The target is the HigA family addiction module antitoxin from Pseudomonas.

Target sequence: MKHSHPGPLLTRRYLEPLGLKAQDLAVAMGISKSQLSRVLNGKCAITADVALRLEFVLGASAEMWMNVQREHDLAVSREGFDASKLTCLTHLWNDKGLEGEGSK

Starting nanobody, numbered sequentially along the chain: QVQLVESGGGLVQPGGSLRLSCVDSRSISDRTIGNWYRQAPGKERELVAALFLHDQTVYADSVKGRFTISRDNAKNTVYLQMRDLKPEDTAVYYCNLFDTVTGEASPWGQGTQVTVSS

This is the structural model for those sequences.
């Protein structure tokens, strides 16, 4: 239900049970410690490249990491989203909405 | 229940060698991440070596070039070959296995004592 950044998930599900520091995983992934630390701390997104490296090294699917990142990004954006100056166009083809907007 | 046993420790002189074994009742495969840790008295447990998927290995700086982690799937065993042992290597050594198929780590075992002294 919560859509936390994938960084804490990586820490809780992998680093902690394995007893690994960020540097240990970064070496295995072939990326810098600073790059990995930013992801772990939620300061930047997991990219597709990072997700593929995680899949290679740890076995969790790249799709899983990207889905967690996607859900996080939408949750954050929805919290501040303001539709008051937008126009729903579903009336152009009927009075029903595809995203829950338009006519019923 | 999974049961993990470390063995192969002992008393050795500086410069000596030991090979530690980590045996698990579960099958070990190319999909298993294996790790060795150590804990000296009064210190925190630290990673010594890790064997990730695709034979990617990571070593603590203090043991690089001296220790080698490996796996024998037929024997369900992960090894730590230790060479050129130093008094600083004295600790209880622990193994941990992570099954990437199930997403579960092994429980910690009791460890095996390595003592390096004259």
């Amino acid at each position: 239900m919560k859509h936390s950044h994938p960084g804490p998930l990586l820490t809780r599900r992998y680093l902690e049970p394995l007893g690994l520091k960020a540097q240990d995983l970064a070496v295995a992934m072939g990326i810098s410690k600073s790059q990995l630390s930013r992801v772990l701390n939620g300061k930047c997104a997991i990219t597709a490249d990072v997700a593929l490296r995680l899949e290679f090294v740890l076995g969790a699917s790249a799709e899983m990491w990207m889905n967690v990142q996607r859900e996080h990004d939408l949750a954050v954006s929805r919290e501040g989203f303001d539709a008051s100056k937008l126009t729903c166009l579903t009336h152009l083809w009927n009075d029903k909405g595809l995203e829950g907007e338009g006519s019923k | 229940q999974v049961q993990l046993v470390e063995s192969g420790g002992g008393l050795v002189q500086p410069g000596g060698s030991l090979r530690l074994s980590c045996v698990d009742s579960r099958s070990i495969s190319d999909r298993t991440i294996g790790n060795w840790y150590r804990q000296a008295p009064g210190k925190e447990r630290e990673l010594v070596a890790a064997l990730f998927l695709h034979d990617q290995t990571v070593y603590a700086d203090s043991v690089k070039g001296r220790f080698t982690i490996s796996r024998d799937n037929a024997k369900n065993t992960v090894y730590l070959q230790m060479r050129d042992l130093k008094p600083e290597d004295t600790a209880v050594y622990y193994c941990n296995l992570f099954d990437t198929v199930t997403g579960e780590a092994s429980p910690w075992g009791q460890g095996t004592q390595v003592t390096v002294s004259s």

All structures and binding outcomes described here are computed by a model, and none has been measured.

## Variant 1: positions 35 and 103

With N35->V in CDR1 and G103->M in CDR3, the nanobody should bind the target more avidly than the starting design does. N35 only grazes target L18 and L20, whereas valine settles against L20. G103 hardly reaches target R13, while methionine lies against both R13 and Y14. Elsewhere, binder N96 gains a hydrogen bond to the backbone of target P17.

Both changes bring nonpolar surface to places where contact was marginal. That plausibly explains the gain, although their separate shares are unknown. The pair is carried forward as the current lead.

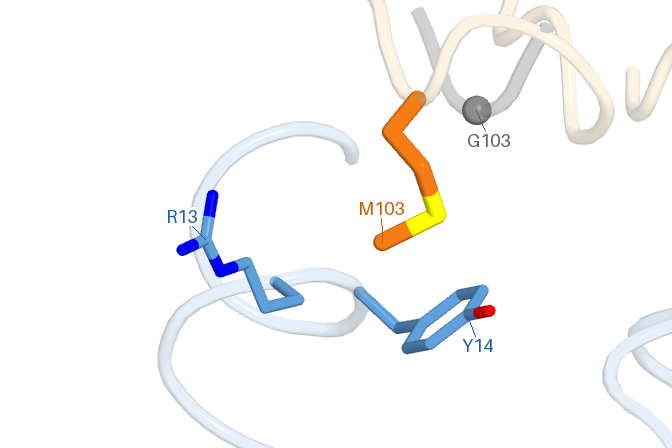
G103->M beside target R13 and Y14, with the old side chain in gray, the new one in orange and target residues in blue. The close-ups each come from a single predicted structure, whose polar contacts are dashed; the description keeps to bonds found in a majority of the models.

## Variant 2: position 105

For A105->L in CDR3, the predicted binding call is an improvement over the current lead. Alanine rests against target P17, while leucine only brushes P17 and L18. Binder Y37, in the framework, gains packing with target L18 but loses its packing and hydrogen bond with target G19. The bond from binder N96 to target P17 also disappears.

Leucine is a reasonable chemical match for these nonpolar neighbors, but the contacts do not explain the gain. L105 joins the lead.

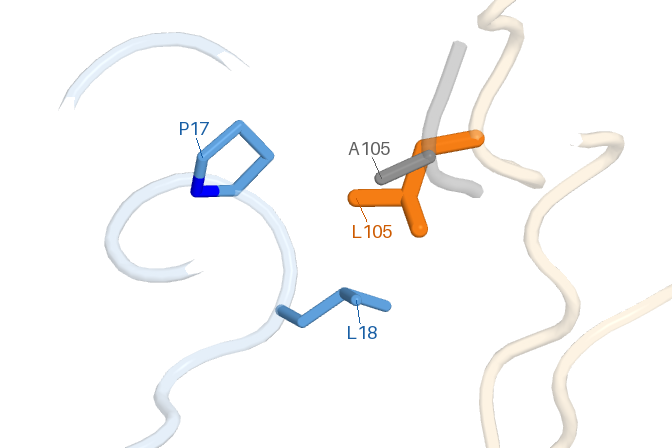
A105->L with target P17 and L18.

## Variant 3: position 53

The binding outlook for L53->S in CDR2 is likely to be strongly negative. In the current lead, L53 forms a backbone-to-backbone hydrogen bond with target V57 and nestles against V57 and L58. With serine, the model cannot place the nanobody on the target reliably.

Serine has the same backbone groups, so the bond remains chemically possible. The likely problem is the loss of leucine's nonpolar packing, which may also hold the backbone in position. L53 stays.

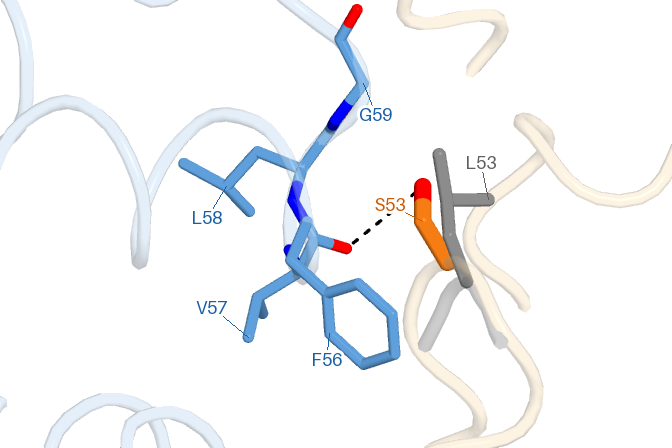
L53->S near target F56, V57, L58 and G59.

## Variant 4: positions 52 and 54

If F52->M and H54->L were made together in CDR2, binding would probably be severely compromised. F52 sits among target L20, A28, V57 and L58. H54 leans against target F56 and hydrogen-bonds to its backbone. The variant yields no dependable complex.

Methionine trades a flat ring for a flexible chain, and leucine's side chain cannot form a hydrogen bond. Either could be responsible, and neither is kept.

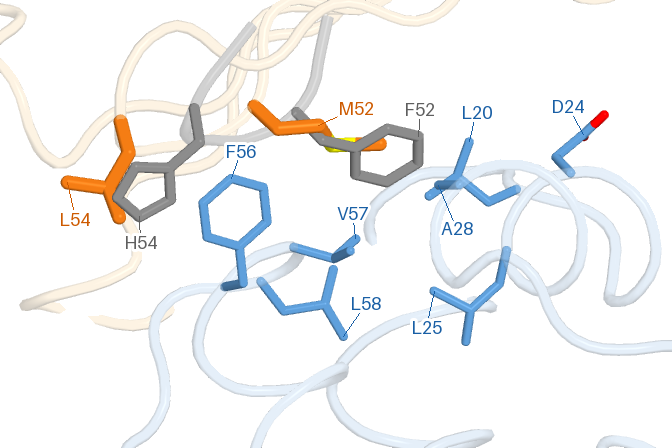
F52->M and H54->L among target L20, A28, F56, V57 and L58.

## Variant 5: positions 56 and 105

Per the model, Q56->E in CDR2 with L105->P in CDR3 probably impairs recognition of the target greatly. Glutamate touches target F56 as glutamine does, and proline rests on target P17 in place of leucine's light contact with P17 and L18. Binder Y37 regains its packing and hydrogen bond with target G19, and binder N96 again bonds to target P17.

These contacts do not account for so large a drop. A negative charge beside a nonpolar ring may be costly, or proline may constrain CDR3 unfavorably. The lead is unchanged, despite the variant's restored hydrogen bonds.

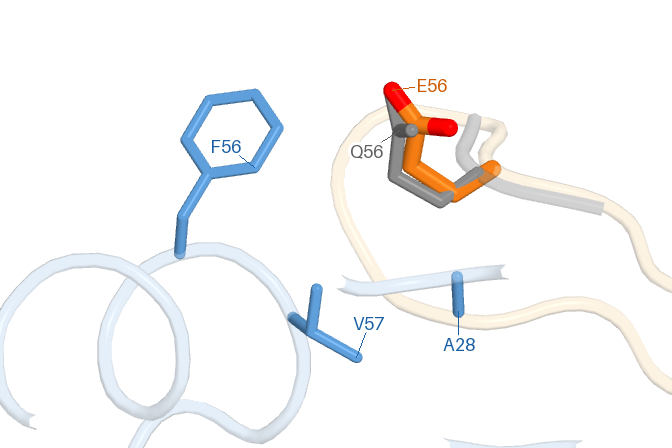
Q56->E near target A28, F56 and V57.

## Variant 6: positions 53 and 56

It seems from the prediction that the variant with L53->D and Q56->L, both in CDR2, binds far less strongly than the current lead. L53 had engaged target V57 and L58, and binder Q56 had touched target F56, but no trustworthy arrangement now emerges.

Aspartate would bring a charge against nonpolar side chains. Since serine alone at position 53 has a similar effect, aspartate is the likelier cause, and little can be concluded about leucine at binder position 56. Both changes are dropped.

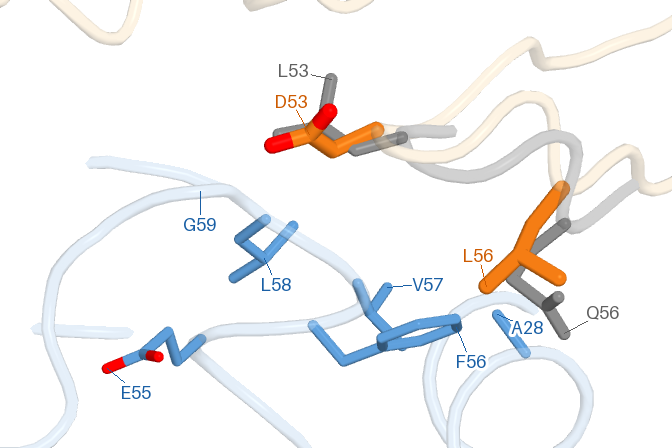
L53->D and Q56->L near target A28, F56, V57 and L58.

## Variant 7: position 50

The A50->L mutant, altered in CDR2, should bind much less avidly than the current lead. Alanine makes only faint contact with target L20, while leucine presses against L20 and D24. Meanwhile, binder L47 loses its contact with target L20, and binder Y37 its contact with target L18.

The larger side chain appears to crowd out neighboring interactions, and it places nonpolar bulk beside a charged aspartate. A lightly contacting residue does not always mark room to grow. A50 is retained.

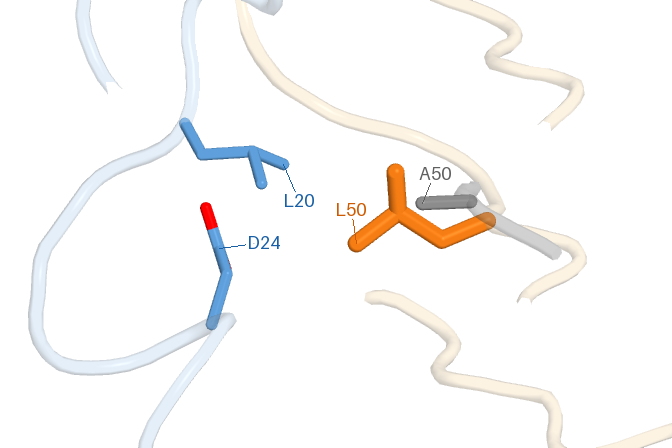
A50->L with target L20 and D24.

## Variant 8: positions 53 and 105

For L53->I in CDR2 with L105->H in CDR3, the computed binding call is weaker than the current lead. Isoleucine touches target F56, V57 and L58 but lacks leucine's backbone hydrogen bond to V57. Histidine sits more closely against target P17 and L18 than leucine does. Binder V35 makes contact with target L20, and binder Y37 recovers its packing and hydrogen bond with target G19.

Isoleucine branches next to the backbone, which may disturb the geometry of the bond to V57. Histidine could also contribute to the loss. Neither change is adopted.

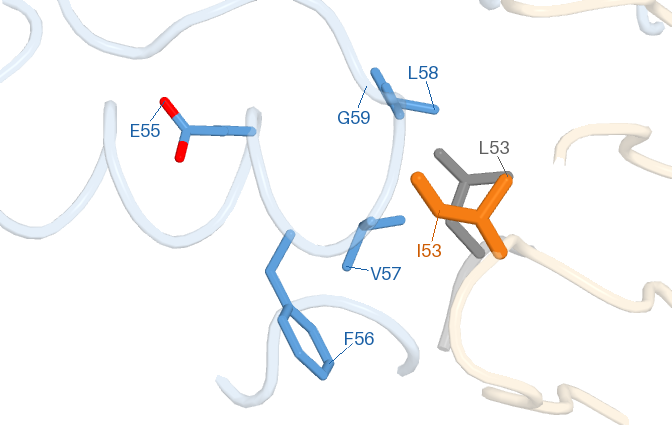
L53->I near target F56, V57 and L58.

## Variant 9: positions 96 and 98

With N96->H and F98->L in CDR3, the binding outlook is likely positive. N96 has no persistent target contact in the current lead, whereas histidine hydrogen-bonds to the backbone of target P17. Leucine takes over phenylalanine's contacts with target Y14 and L18. Binder V35 also gains contact with target L18, and binder Y37 renews its packing and hydrogen bond with target G19.

Histidine may reach the backbone more easily, and the smaller leucine may let the surfaces fit together better. This comparison cannot separate the two effects. Both changes enter the lead.

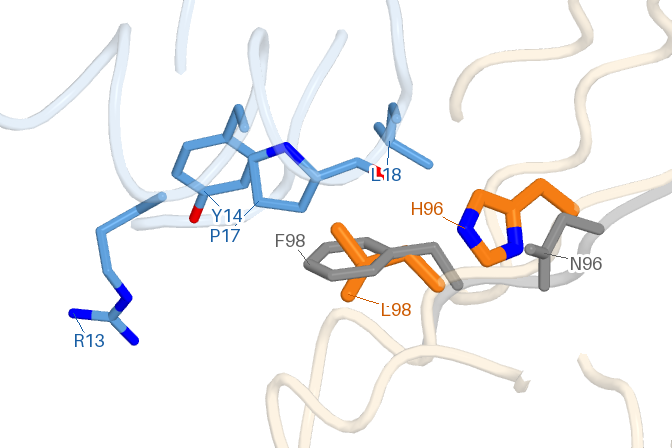
N96->H and F98->L with target Y14, P17 and L18.

## Variant 10: positions 52 and 98

If F52->Y in CDR2 and L98->Y in CDR3 were made, binding would probably suffer heavily. F52 occupies the patch formed by target L20, A28, V57 and L58, and L98 meets target Y14 and L18. With the two tyrosines, the model finds no convincing binding mode.

Each tyrosine brings a hydroxyl into largely nonpolar surroundings, and position 98 also becomes bulkier. Either might cause the loss, and the lead stands.

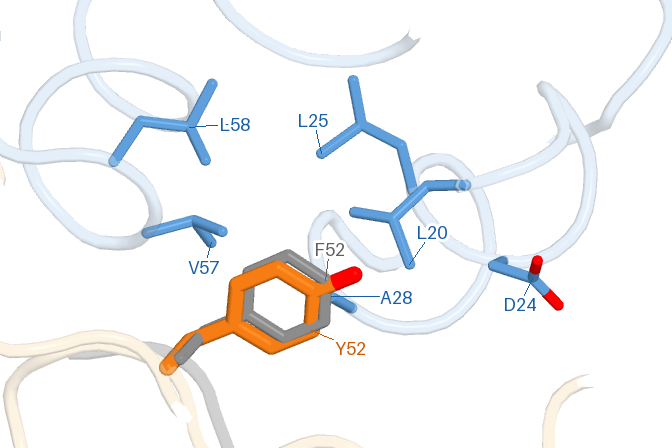
F52->Y among target L20, A28, V57 and L58.

## Variant 11: position 31

Per the model, R31->N in CDR1 probably leaves recognition of the target intact. In the current lead, arginine hydrogen-bonds to the backbone of target G59, while the shorter asparagine makes no lasting contact.

The bond therefore seems to contribute little, perhaps because water can satisfy the same groups. With no predicted advantage to the change, R31 remains.

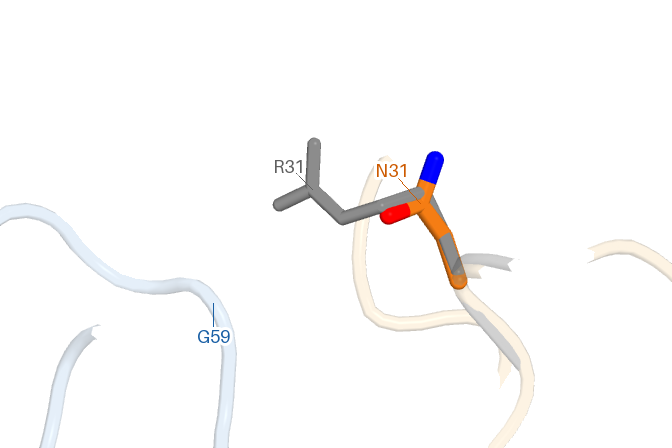
R31->N near target G59.

## Variant 12: positions 52 and 54

The variant combining F52->W and H54->Y in CDR2 seems, in the model, to bind far less strongly than the current lead. It has no reliable docked structure to compare with F52's fit among target L20, A28, V57 and L58, or with H54's packing and hydrogen bond at target F56.

Both replacements are aromatic but larger. Tryptophan may overfill the nonpolar patch, and tyrosine cannot put a hydrogen-bonding group where histidine does. Their effects are not separated, and both are discarded.

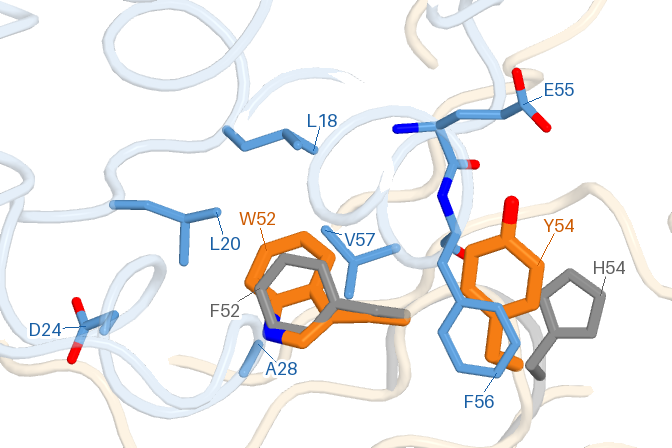
F52->W and H54->Y, laid onto the earlier design's pose, near target L20, A28, F56 and V57.

## Variant 13: positions 53 and 98

The mutant carrying L53->Y in CDR2 and L98->W in CDR3 should bind far less avidly than the current lead. The leucines had met target V57 and L58 at one site and target Y14 and L18 at the other. With large rings in their place, the nanobody's position becomes uncertain.

Crowding at either site is plausible. Smaller, charged, differently branched and larger residues at position 53 have now all appeared in variants predicted to be weaker, suggesting a need for leucine's particular shape. Both leucines stay.

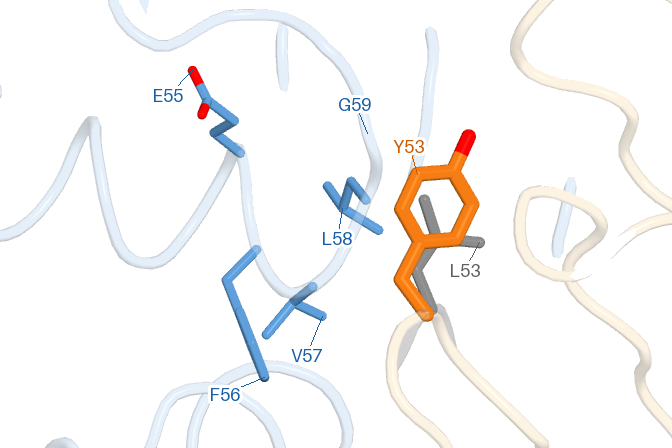
L53->Y near target F56, V57 and L58.

## Variant 14: position 98

For L98->F, which restores the original CDR3 residue, the predicted binding call is weaker than the current lead. Both side chains contact target Y14 and L18, so the identity of their partners does not explain the difference.

Because binder H96 is held constant, this variant shows that the model prefers leucine itself in this setting. A compact aliphatic group may fit better than a rigid ring, consistent with the tyrosine and tryptophan variants. L98 is kept.

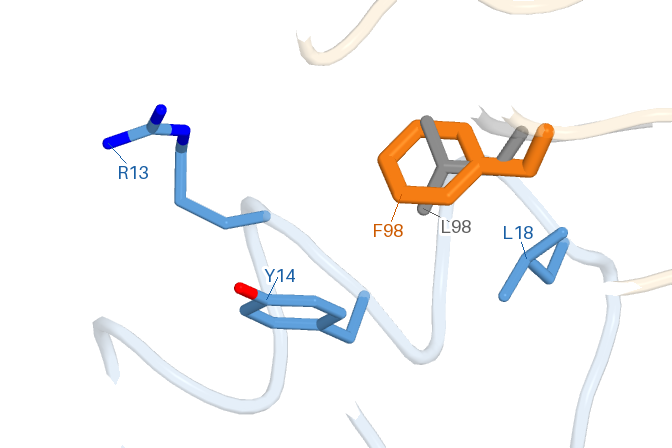
L98->F with target R13, Y14 and L18.

## Variant 15: position 56

For Q56->I in CDR2, the binding outlook is likely favorable. In the current lead, glutamine lies against target F56 and V57. Isoleucine keeps the contact with F56 and exchanges V57 for A28.

Replacing a polar amide with a hydrocarbon plausibly suits these nonpolar partners. The earlier leucine at this position does not contradict that reading, since it was accompanied by L53->D. I56 is carried into the lead.

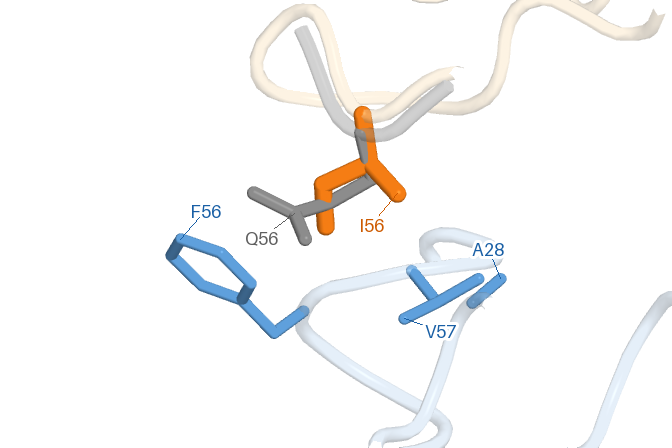
Q56->I with target A28, F56 and V57.

## Variant 16: position 52

If F52->N were made in CDR2, binding would probably be badly compromised. Phenylalanine spans target L20, A28, V57 and L58, and with asparagine the model no longer settles on a credible complex.

A small polar amide would leave much of that nonpolar patch uncovered. This single change isolates the importance of F52, and the methionine, tyrosine and tryptophan variants are consistent with a need for its shape as well as its nonpolar character. F52 is retained.

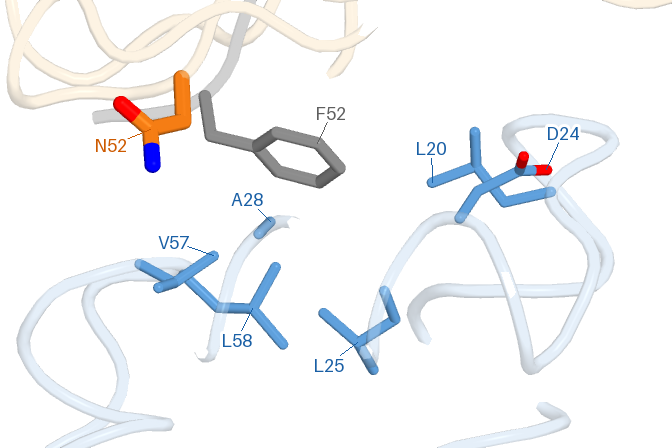
F52->N, laid onto the earlier design's pose, among target L20, A28, V57 and L58.

## The resulting design

The best design overall is variant 15, which carries N35->V, Q56->I, N96->H, F98->L, G103->M and A105->L. It is predicted to bind far better than the starting nanobody, with a confidently modelled interface.

Final sequence: QVQLVESGGGLVQPGGSLRLSCVDSRSISDRTIGVWYRQAPGKERELVAALFLHDITVYADSVKGRFTISRDNAKNTVYLQMRDLKPEDTAVYYCHLLDTVTMELSPWGQGTQVTVSS

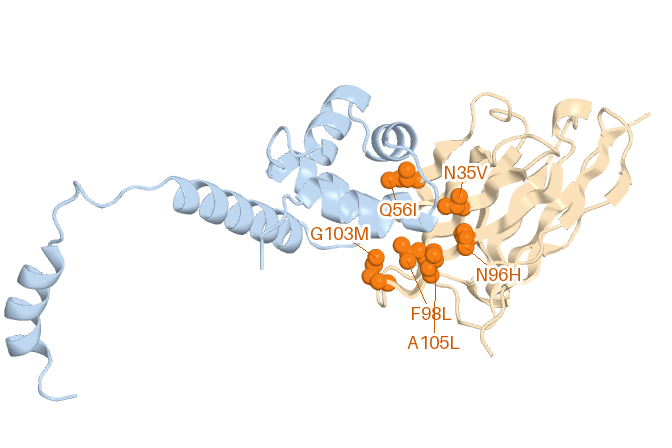
The whole final complex, with the target in pale blue, the binder in pale orange and side chains that differ from the start as orange spheres.

## What this target wants from a binder

The predictions favor closely fitted nonpolar side chains against a largely helical target surface. CDR2 appears to anchor the interface, with phenylalanine at 52 covering target L20, A28, V57 and L58, and leucine at 53 combining packing with a backbone bond to target V57. Isoleucine is favored over glutamine at binder position 56, beside target A28 and F56. Binder H54 bonds to the backbone of target F56 and is worth preserving, though it is never changed alone. Binder I33, L47 and V58 supply further packing, but their alternatives are untested.

Around target R13, Y14, P17 and L18, the model favors leucine at binder positions 98 and 105. Binder V35, H96 and M103 belong to favorable pairs, so their individual value is less certain. Hydrogen bonds alone are a poor guide: the one from binder R31 seems dispensable, and those from binder Y37 and H96 are not steady features of the final interface.

The predictions argue against small polar residues at binder positions 52 and 53, added bulk at 50, and an aromatic ring at 98. On the weaker evidence of paired changes, they also discourage larger rings at 52 to 54, negative charge at 53 or 56, and proline or histidine at 105.